# A nanobody on a LytTR-family regulator: reading the interface one candidate at a time

The surface covered by our binder is a patch of strands and loops with a mixed character. Part of it is nonpolar, with methionines, a leucine and aromatic rings; around these sit several positive charges and a few polar loop residues. The target is a LytTR family transcriptional regulator from Pinibacter, possibly one domain of it, and such domains typically bind DNA. The binder is a nanobody.

Target sequence: MKSYFFVRHNSMMHKVNFSEIVFIEGCRNYVKIHTQVNMFMSLANMKDLEDVLPGDQFIRIHKSFIVNVDKINLLSKNEVCINKQQCFPVGETFRDKVDSFISSNLI

Starting nanobody sequence: QVQLVESGGGSVQAGGSLRLSCAASGSSSSFDLMGWYRQAPGKQRELVAAILLFGITKYADFVKGRFTISRDNAKNTVYLQMNSLKPEDTAVYYCKAIRSNRTVPGEVDDYWGQGTQVTVSS

This is the structural model for those sequences.
Amino acid sequence: MKSYFFVRHNSMMHKVNFSEIVFIEGCRNYVKIHTQVNMFMSLANMKDLEDVLPGDQFIRIHKSFIVNVDKINLLSKNEVCINKQQCFPVGETFRDKVDSFISSNLI
Amino acid sequence: QVQLVESGGGSVQAGGSLRLSCAASGSSSSFDLMGWYRQAPGKQRELVAAILLFGITKYADFVKGRFTISRDNAKNTVYLQMNSLKPEDTAVYYCKAIRSNRTVPGEVDDYWGQGTQVTVSS
Repeated sequence: MKSYFFVRHNSMMHKVNFSEIVFIEGCRNYVKIHTQVNMFMSLANMKDLEDVLPGDQFIRIHKSFIVNVDKINLLSKNEVCINKQQCFPVGETFRDKVDSFISSNLI
Repeated sequence: QVQLVESGGGSVQAGGSLRLSCAASGSSSSFDLMGWYRQAPGKQRELVAAILLFGITKYADFVKGRFTISRDNAKNTVYLQMNSLKPEDTAVYYCKAIRSNRTVPGEVDDYWGQGTQVTVSS
């Protein structure tokens, strides 16, 4: 299984390891890939990224957000938080997937 | 207020060239994506070309290497060099700019110019 992809950034191809990704933000015609220290852009769409990324490491919670599960600190029924200052809404059509994720990881 | 102002449109004979410009004013922030759409009478508005902040480009299939998009981020300006123009390229060309909404997660702000007419005679 792949653990990385390359993205174009400032005339260079940058390797982005999946473990570096915190979350991905959809902006209709493009995406922003957020790591701890950088932000990369791509013309890929959210569905294609959801399909490329490992399903056990990433969860799509909203039409506009995919989050690295290793970076999630807090969960509620309506939001997923990287930290107390950075929370993302759970979309209605994504609720069942998020509920399944919670139930599979709750002790 | 963000305003997009197109220039460079006009009339040209088939095979000719035009260079469109679109300058954004009313914002000190760069836009994530800038691009050009066109609309001919009775047709839907369609993408011509787009360019991301870091230089990634996309072109509609009908461009076939005839047009080149570029941007000057210091001037918040996007350009479209149109070569080998055909009568089918006749349309109003619209500038578009997009960035993430700062307040509502998952939303974007998009802005359109007023359009500039390009007319290609045979």

Residues are numbered sequentially along each chain as shown. Nothing here was made or tested in a laboratory: the structures and the binding effects alike are computed predictions.

In the starting model, the binder's CDR1 placed Asp32 against the target's Tyr30 and Lys32, with Leu33 also on Tyr30. CDR2 laid Leu52, Leu53, Phe54 and Ile56 over the target's His9, Met39, Met41 and Leu43. CDR3 reached the target's Phe65 through Pro105, and its Arg28 through Val108 and Asp110. Each candidate below changed the working design, meaning the best one so far.

1. The first candidate carried three replacements: I56E in CDR2, and S100A and D110E in CDR3. Ile56 had packed on the target's Arg8 and Leu43, Ser100 had hydrogen-bonded to its Glu25 and Lys32, and Asp110 had formed a salt bridge with its Arg28. The candidate was superior by the score and became the working design. Glu56 kept the packing and added a side-chain hydrogen bond to the backbone of Leu43; Glu110 kept the salt bridge, while Ala100 made only faint contacts. A likely contributor is the negative charge now lying near Arg8, though the three replacements were not separated.

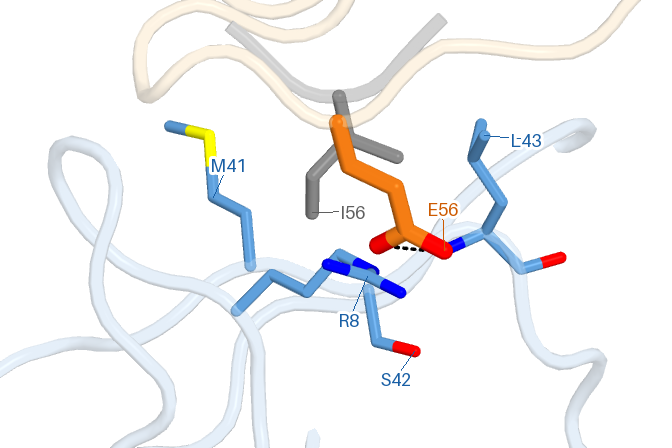
Close-up of I56E, with the old binder side chain in gray, the new one in orange, and the target's Arg8, Met41, Ser42 and Leu43 in blue. Only one of the repeated predictions is pictured each time, with dashes for its possible hydrogen bonds; the text follows the consensus of the predictions, so the two can differ.

2. Next came L52E and E56D, both in CDR2. Leu52 had packed on the target's Tyr30, Met41, Ser42 and Leu43; Glu56 had the contacts just described. This candidate ranked far lower, and the working design stayed. The model gave no trustworthy pose, so no new contacts can be read. Placing a charge at 52, among largely nonpolar neighbors, is a plausible cause.

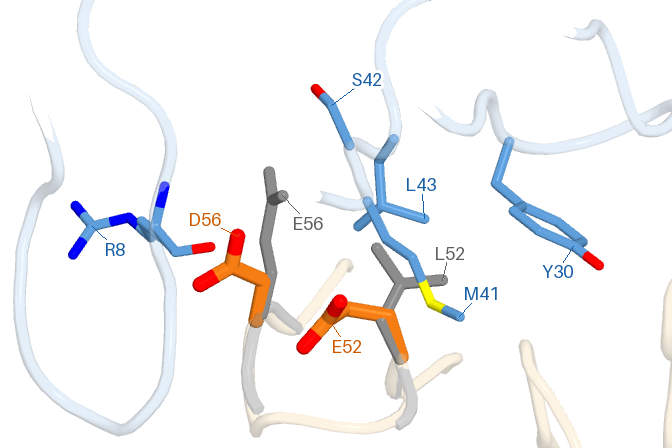
Close-up of L52E and E56D, laid onto the earlier design's pose, with the target's Arg8, Tyr30, Met41, Ser42 and Leu43.

3. The third candidate combined F54N in CDR2 with R99K and R102E in CDR3. Phe54 had packed on the target's His9, Met39 and Met41 and shared a backbone-to-backbone hydrogen bond with Asn10. Arg99 had lightly touched Tyr30, and Arg102 had sat near the like-charged Lys32. The result was predicted to bind much more weakly, and was not kept. Again the pose was unreliable. Losing the aromatic ring at 54 may have mattered, but three changes came together.

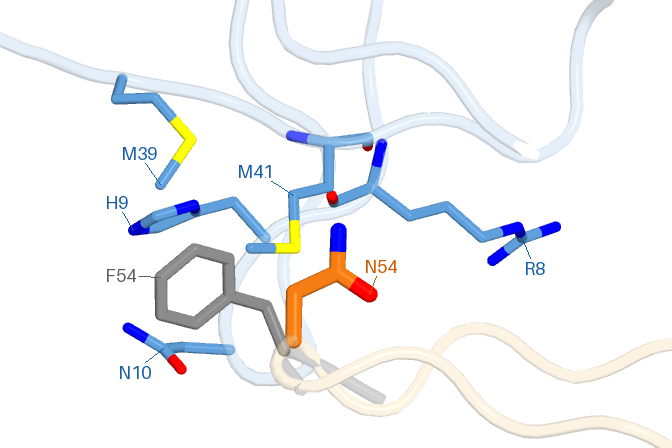
Close-up of F54N, laid onto the earlier design's pose, with the target's Arg8, His9, Asn10, Met39 and Met41.

4. Then E56A and T57S in CDR2 were joined by P105A in CDR3. Glu56 had held Arg8 and Leu43, Thr57 had grazed Leu43, and Pro105 had packed on the target's Phe65 and Pro89. By the score this candidate was inferior, so the working design was unchanged. Ala56 kept only the packing on Arg8, Ala105 kept Phe65 but lost Pro89, and Ser57 changed little. Elsewhere, Lys58 gained packing on Leu43 and Ile98 on Asn29, while Phe54 lost Met39. Smaller side chains covering less of the target would fit this result.

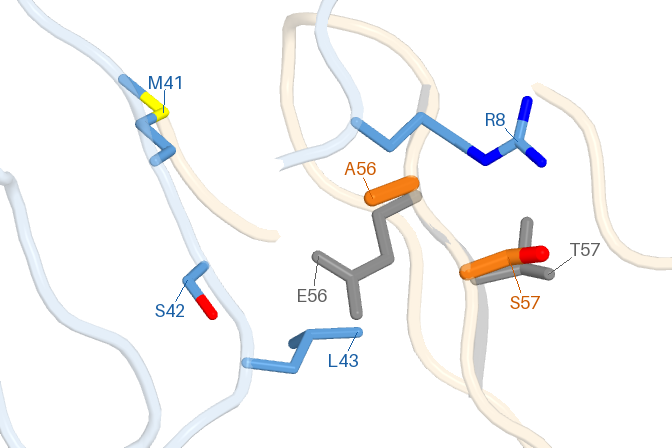
Close-up of E56A and T57S, with the target's Arg8, Met41, Ser42 and Leu43.

5. The fifth candidate held D32M in CDR1, F54G in CDR2 and P105A in CDR3. Asp32 had hydrogen-bonded to Tyr30, packed on Tyr30 and Met41, and paired with the positive Lys32; Phe54 and Pro105 had their contacts as before. It ranked far below the working design, which stood. No dependable pose emerged. Methionine cannot replace the charge pairing with Lys32, and glycine has no side chain to pack, so either loss could have contributed.

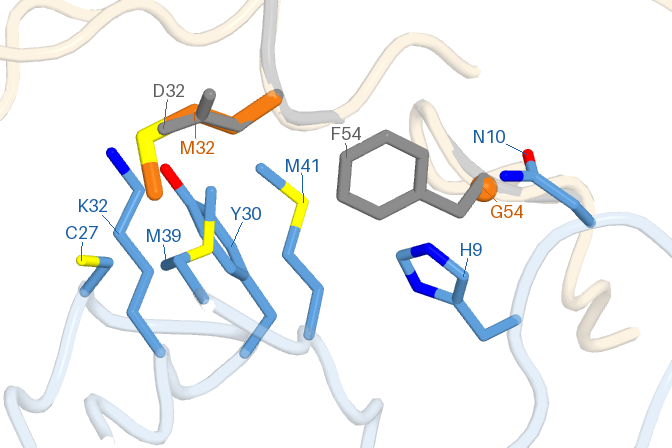
Close-up of D32M and F54G, laid onto the earlier design's pose, with the target's His9, Asn10, Cys27, Tyr30, Lys32, Met39 and Met41.

6. Three CDR2 replacements followed: L52I, L53V and E56T. Leu52 had spanned Tyr30, Met41, Ser42 and Leu43, Leu53 had packed on Met41, and Glu56 had held Arg8 and Leu43. The prediction was weaker binding, and the working design remained. Ile52 lost Tyr30, Val53 kept Met41, and Thr56 only brushed its old partners. Ile98 gained Arg28, the backbone of Ala100 gained a hydrogen bond to Tyr30, and Arg102 moved away from Lys32. Those gains evidently did not compensate, perhaps because threonine carries no charge to set beside Arg8.

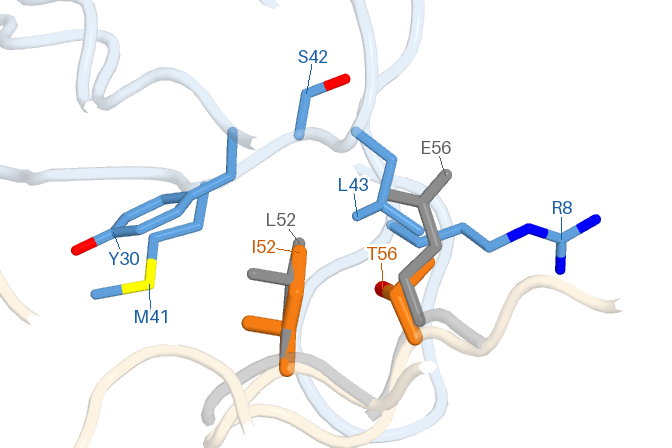
Close-up of L52I and E56T, with the target's Arg8, Tyr30, Met41, Ser42 and Leu43.

7. Candidate seven paired L53F in CDR2 with K96Y in CDR3. Leu53 had packed on Met41, and Lys96 had hydrogen-bonded to the target's Asn29. This one ranked higher and was carried forward as the working design. Phe53 still packed on Met41, while Tyr96 merely touched Asn29. Ile98 packed on Arg28, Ala100 made its backbone hydrogen bond to Tyr30, and Arg102 no longer crowded Lys32. A larger nonpolar ring beside Met41 may have helped, but the pair was not separated.

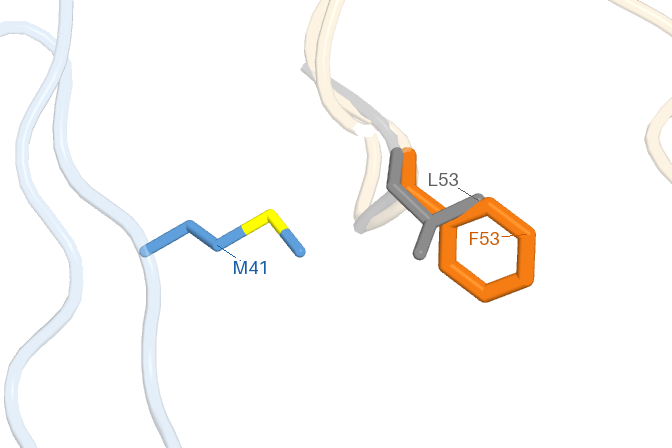
Close-up of L53F, with the target's Met41.

8. Two CDR2 positions changed next, through F54W and K58R. Phe54 had packed on His9, Met39 and Met41 and bonded through its backbone to Asn10; Lys58 had barely met Leu43. The candidate was much inferior by the score and was dropped. Its pose could not be trusted. Tryptophan is also aromatic, so its greater size is one possible problem.

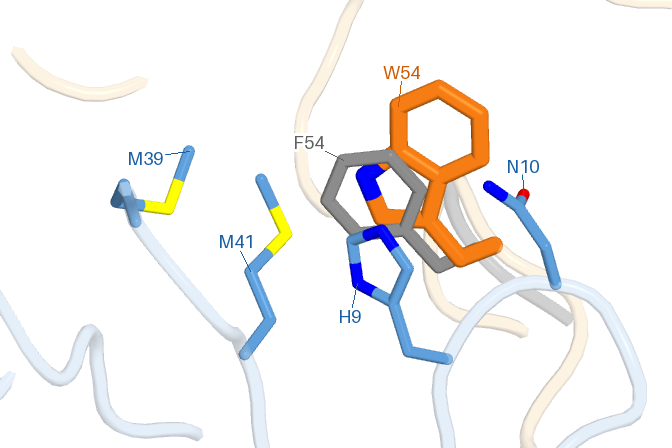
Close-up of F54W, laid onto the earlier design's pose, with the target's His9, Asn10, Met39 and Met41.

9. The ninth candidate had L52F in CDR2, with A100N and P105I in CDR3. Leu52 had packed on Tyr30, Met41, Ser42 and Leu43, Ala100 had its backbone hydrogen bond to Tyr30, and Pro105 had packed on Phe65. Predicted binding was far weaker, leaving the working design in place. With no reliable pose and three replacements, the cause stays open; the bulk of phenylalanine at 52 is one candidate explanation.

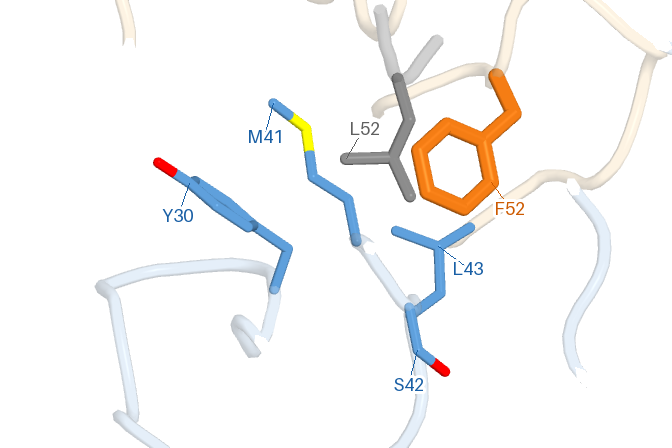
Close-up of L52F, with the target's Tyr30, Met41, Ser42 and Leu43.

10. L33I in CDR1, E56G in CDR2 and G106W in CDR3 were tried together. Leu33 had packed on Tyr30, Glu56 had held Arg8 and Leu43, and Gly106 had lightly touched Ser64 and Phe65. The candidate ranked far lower and was set aside. The binder shifted on the target. Ile33 now packed on Tyr30, Met41 and Leu43, and Tyr37 and Leu47 reached Asn29, but Gly56 and Trp106 made only light contacts. Asp32 lost both Tyr30 and its salt bridge with Lys32, a loss of charge pairing that probably hurt.

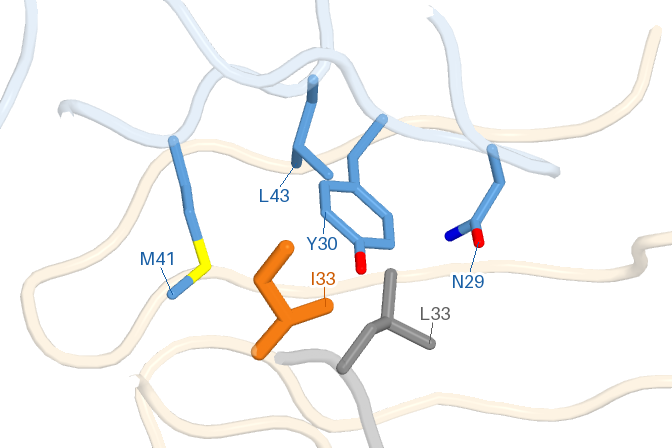
Close-up of L33I, with the target's Asn29, Tyr30, Met41 and Leu43.

11. Next, L52I, F54Y and T57I all fell in CDR2. Leu52 and Phe54 had their familiar packing, and Thr57 had only grazed Leu43. By the score the result was inferior, and the working design held. Ile52 retained all four partners, Tyr54 lost Met39 but kept His9, Met41 and the backbone bond to Asn10, and Ile57 still only grazed Leu43. Phe53 lost Met41. Tyrosine's added polarity may suit the methionines less well.

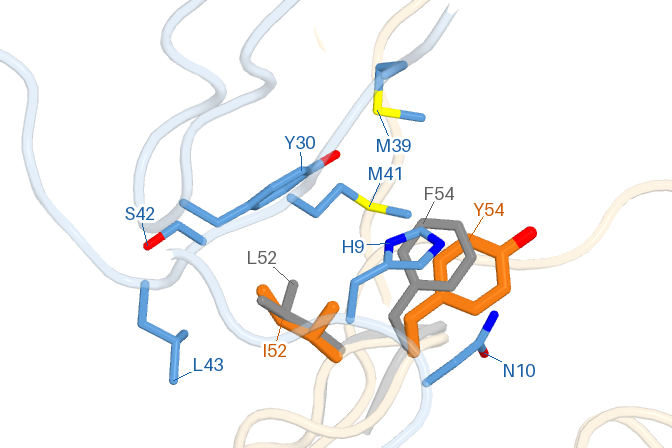
Close-up of F54Y and L52I, with the target's His9, Asn10, Tyr30, Met39, Met41, Ser42 and Leu43.

12. F54R and E56F made up the following candidate. Phe54 had packed on His9, Met39 and Met41; Glu56 had contacted Arg8 and bonded to the backbone of Leu43. Binding was predicted to be much weaker, so neither replacement was kept. The pose was not credible. The pair removed a negative charge near Arg8 and added a positive one nearby, a poor electrostatic exchange.

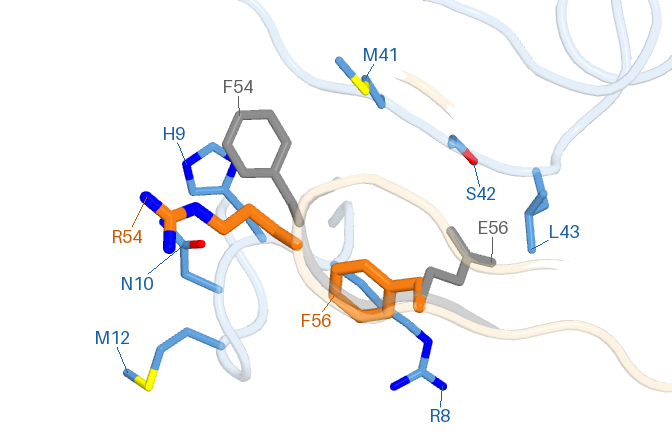
Close-up of F54R and E56F, laid onto the earlier design's pose, with the target's Arg8, His9, Asn10, Met12, Met41, Ser42 and Leu43.

13. Then came three CDR3 replacements: R99I, G106E and V108D. Arg99 had brushed Tyr30, Gly106 had touched Ser64 and Phe65, and Val108 had packed on Cys27 and Arg28. This candidate ranked lower, and the working design was retained. The pose moved. Asp108 formed a hydrogen bond to Tyr30 and a salt bridge with Lys32, Glu106 packed on Phe65 and used its backbone to bond to Glu25, and Ile99 made no steady contact. Leu33, Tyr37 and Leu47 gained packing on Met41, Arg28 and Asn29 respectively. But Asp32 lost those same two partners, so the new acid seems to have replaced a charge pairing rather than added one.

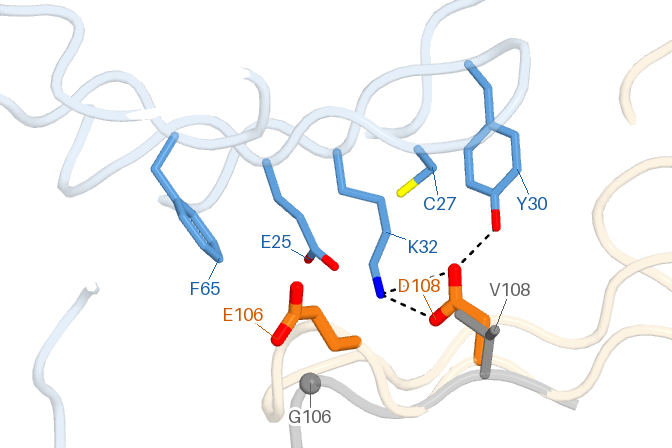
Close-up of V108D and G106E, with the old binder laid onto the new pose and the target's Glu25, Cys27, Tyr30, Lys32 and Phe65.

14. The next candidate combined E56Q in CDR2 with R99L in CDR3. Glu56 had packed on Arg8 and Leu43 and bonded to Leu43's backbone; Arg99 had touched Tyr30 lightly. It was far inferior by the score and went no further. Gln56 kept every listed contact of Glu56, and Leu99 still touched Tyr30, but Ile98 lost Arg28 and Ala100 lost its hydrogen bond to Tyr30. Glutamine's missing charge near Arg8 is a reasonable suspect, though the contacts do not fully explain so large a drop.

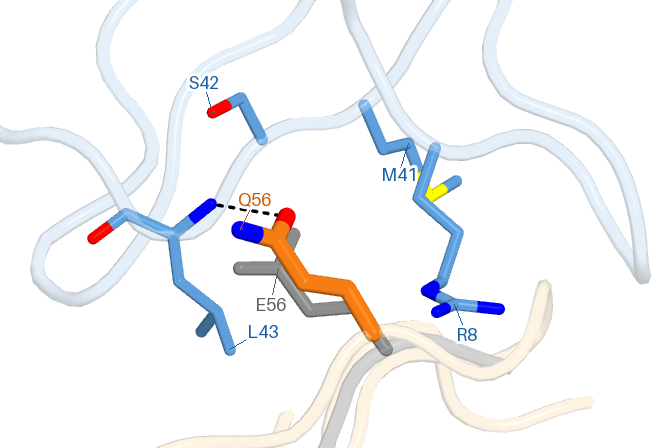
Close-up of E56Q, with the target's Arg8, Met41, Ser42 and Leu43.

15. L33M in CDR1 was then combined with P105I and G106Q in CDR3. Leu33 had packed on Tyr30, Pro105 on Phe65, and Gly106 had lightly touched Ser64 and Phe65. The prediction was much weaker binding, and the working design stayed. Yet Met33 packed on Asn29 and Tyr30, Ile105 on Phe65 and Phe88, and Gln106 on Phe65, while Phe54 gained Asn10. The contacts do not explain this result.

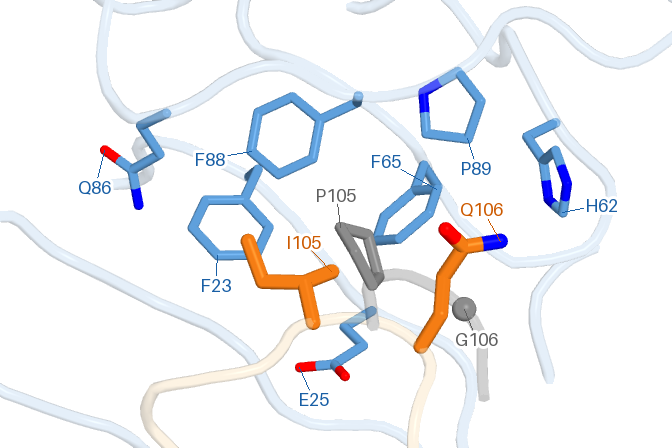
Close-up of P105I and G106Q, with the target's Phe23, Glu25, His62, Phe65, Gln86, Phe88 and Pro89.

16. F54N returned, now with Y96K in CDR3. Phe54 had packed on His9, Met39 and Met41, and Tyr96 had faintly touched Asn29. The candidate ranked far below the working design and was discarded. Asn54 made side-chain hydrogen bonds to the backbone of Arg8 and Met41, Lys96 bonded to Asn29, and Leu33 packed on Asn29; Ile98 lost Arg28. Added polar contacts apparently did not make up for the lost aromatic packing.

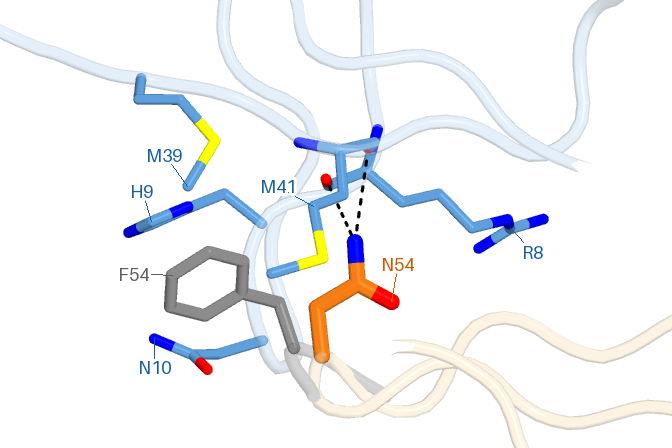
Close-up of F54N, with the target's Arg8, His9, Asn10, Met39 and Met41.

17. Another candidate joined D32E in CDR1 to F54Y in CDR2. Asp32 had bonded to Tyr30, packed on Tyr30, Lys32 and Met41, and paired with Lys32; Phe54 had packed on His9, Met39 and Met41. Predicted binding was far weaker, and the working design was left as it was. The pose shifted: Glu32 packed only on Met41, and Tyr54 moved to Arg8, Asn10 and Ser11. Leu47 gained Asn29, Lys58 bonded to Asn29's backbone, and Ile98 gained Met41, but Leu52 lost Tyr30, Met41 and Ser42. Glutamate's extra length may have disturbed the pairing with Lys32, although F54Y changed too.

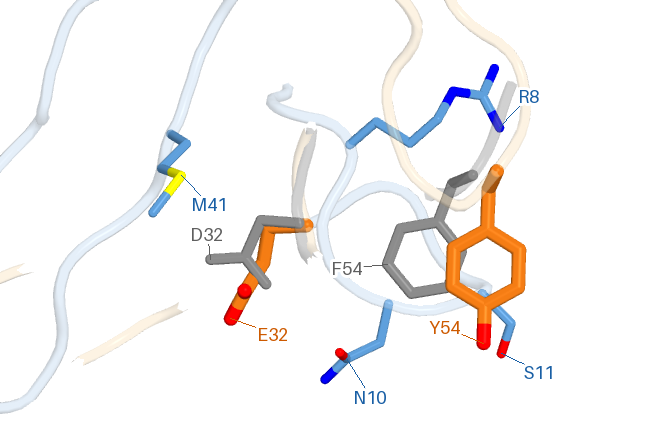
Close-up of F54Y and D32E, with the old binder laid onto the new pose and the target's Arg8, Asn10, Ser11 and Met41.

The best design overall was therefore the seventh candidate, which differs from the start by I56E, S100A, D110E, L53F and K96Y. It ranked far higher than the starting design, with a confidently modelled interface.

Final nanobody sequence: QVQLVESGGGSVQAGGSLRLSCAASGSSSSFDLMGWYRQAPGKQRELVAAILFFGETKYADFVKGRFTISRDNAKNTVYLQMNSLKPEDTAVYYCYAIRANRTVPGEVDEYWGQGTQVTVSS

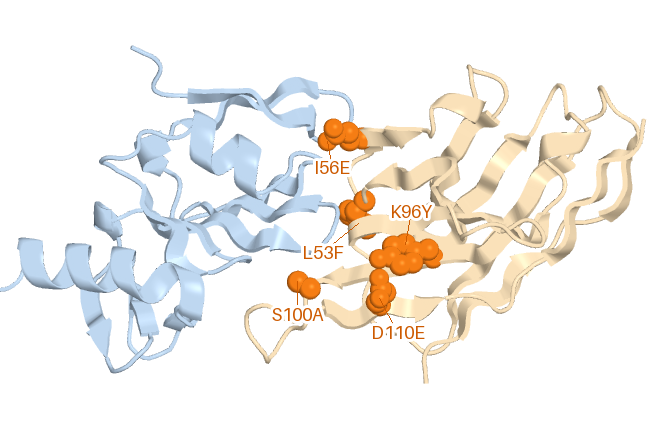
The whole final complex, with the target in pale blue, the binder in pale orange, and the side chains that differ from the start as orange spheres.

What, then, does this target want from a binder? The predictions favor a nonpolar center with acids around it. At 54, they favor phenylalanine over His9, Met39 and Met41: asparagine, glycine, tryptophan, tyrosine and arginine all appeared in lower-ranked candidates, always with other changes. At 52, leucine was favored over glutamate, phenylalanine and isoleucine, and at 53 phenylalanine came with a gain beside Met41. At 56, glutamate near Arg8 and Leu43 outlasted every alternative, including glutamine with the same listed contacts, which hints that charge matters there. Asp32 is best kept for Tyr30 and Lys32; neither methionine nor the longer glutamate held up, though neither was tried alone. In CDR3, Glu110 preserves the salt bridge with Arg28, while Pro105 on Phe65 and Val108 on Cys27 and Arg28 are safest unchanged. The things to avoid are charge in the nonpolar center, loss of the acid near Arg8, and trading Phe54's packing for extra hydrogen bonds. Because replacements nearly always came in groups, these are leanings to test one position at a time.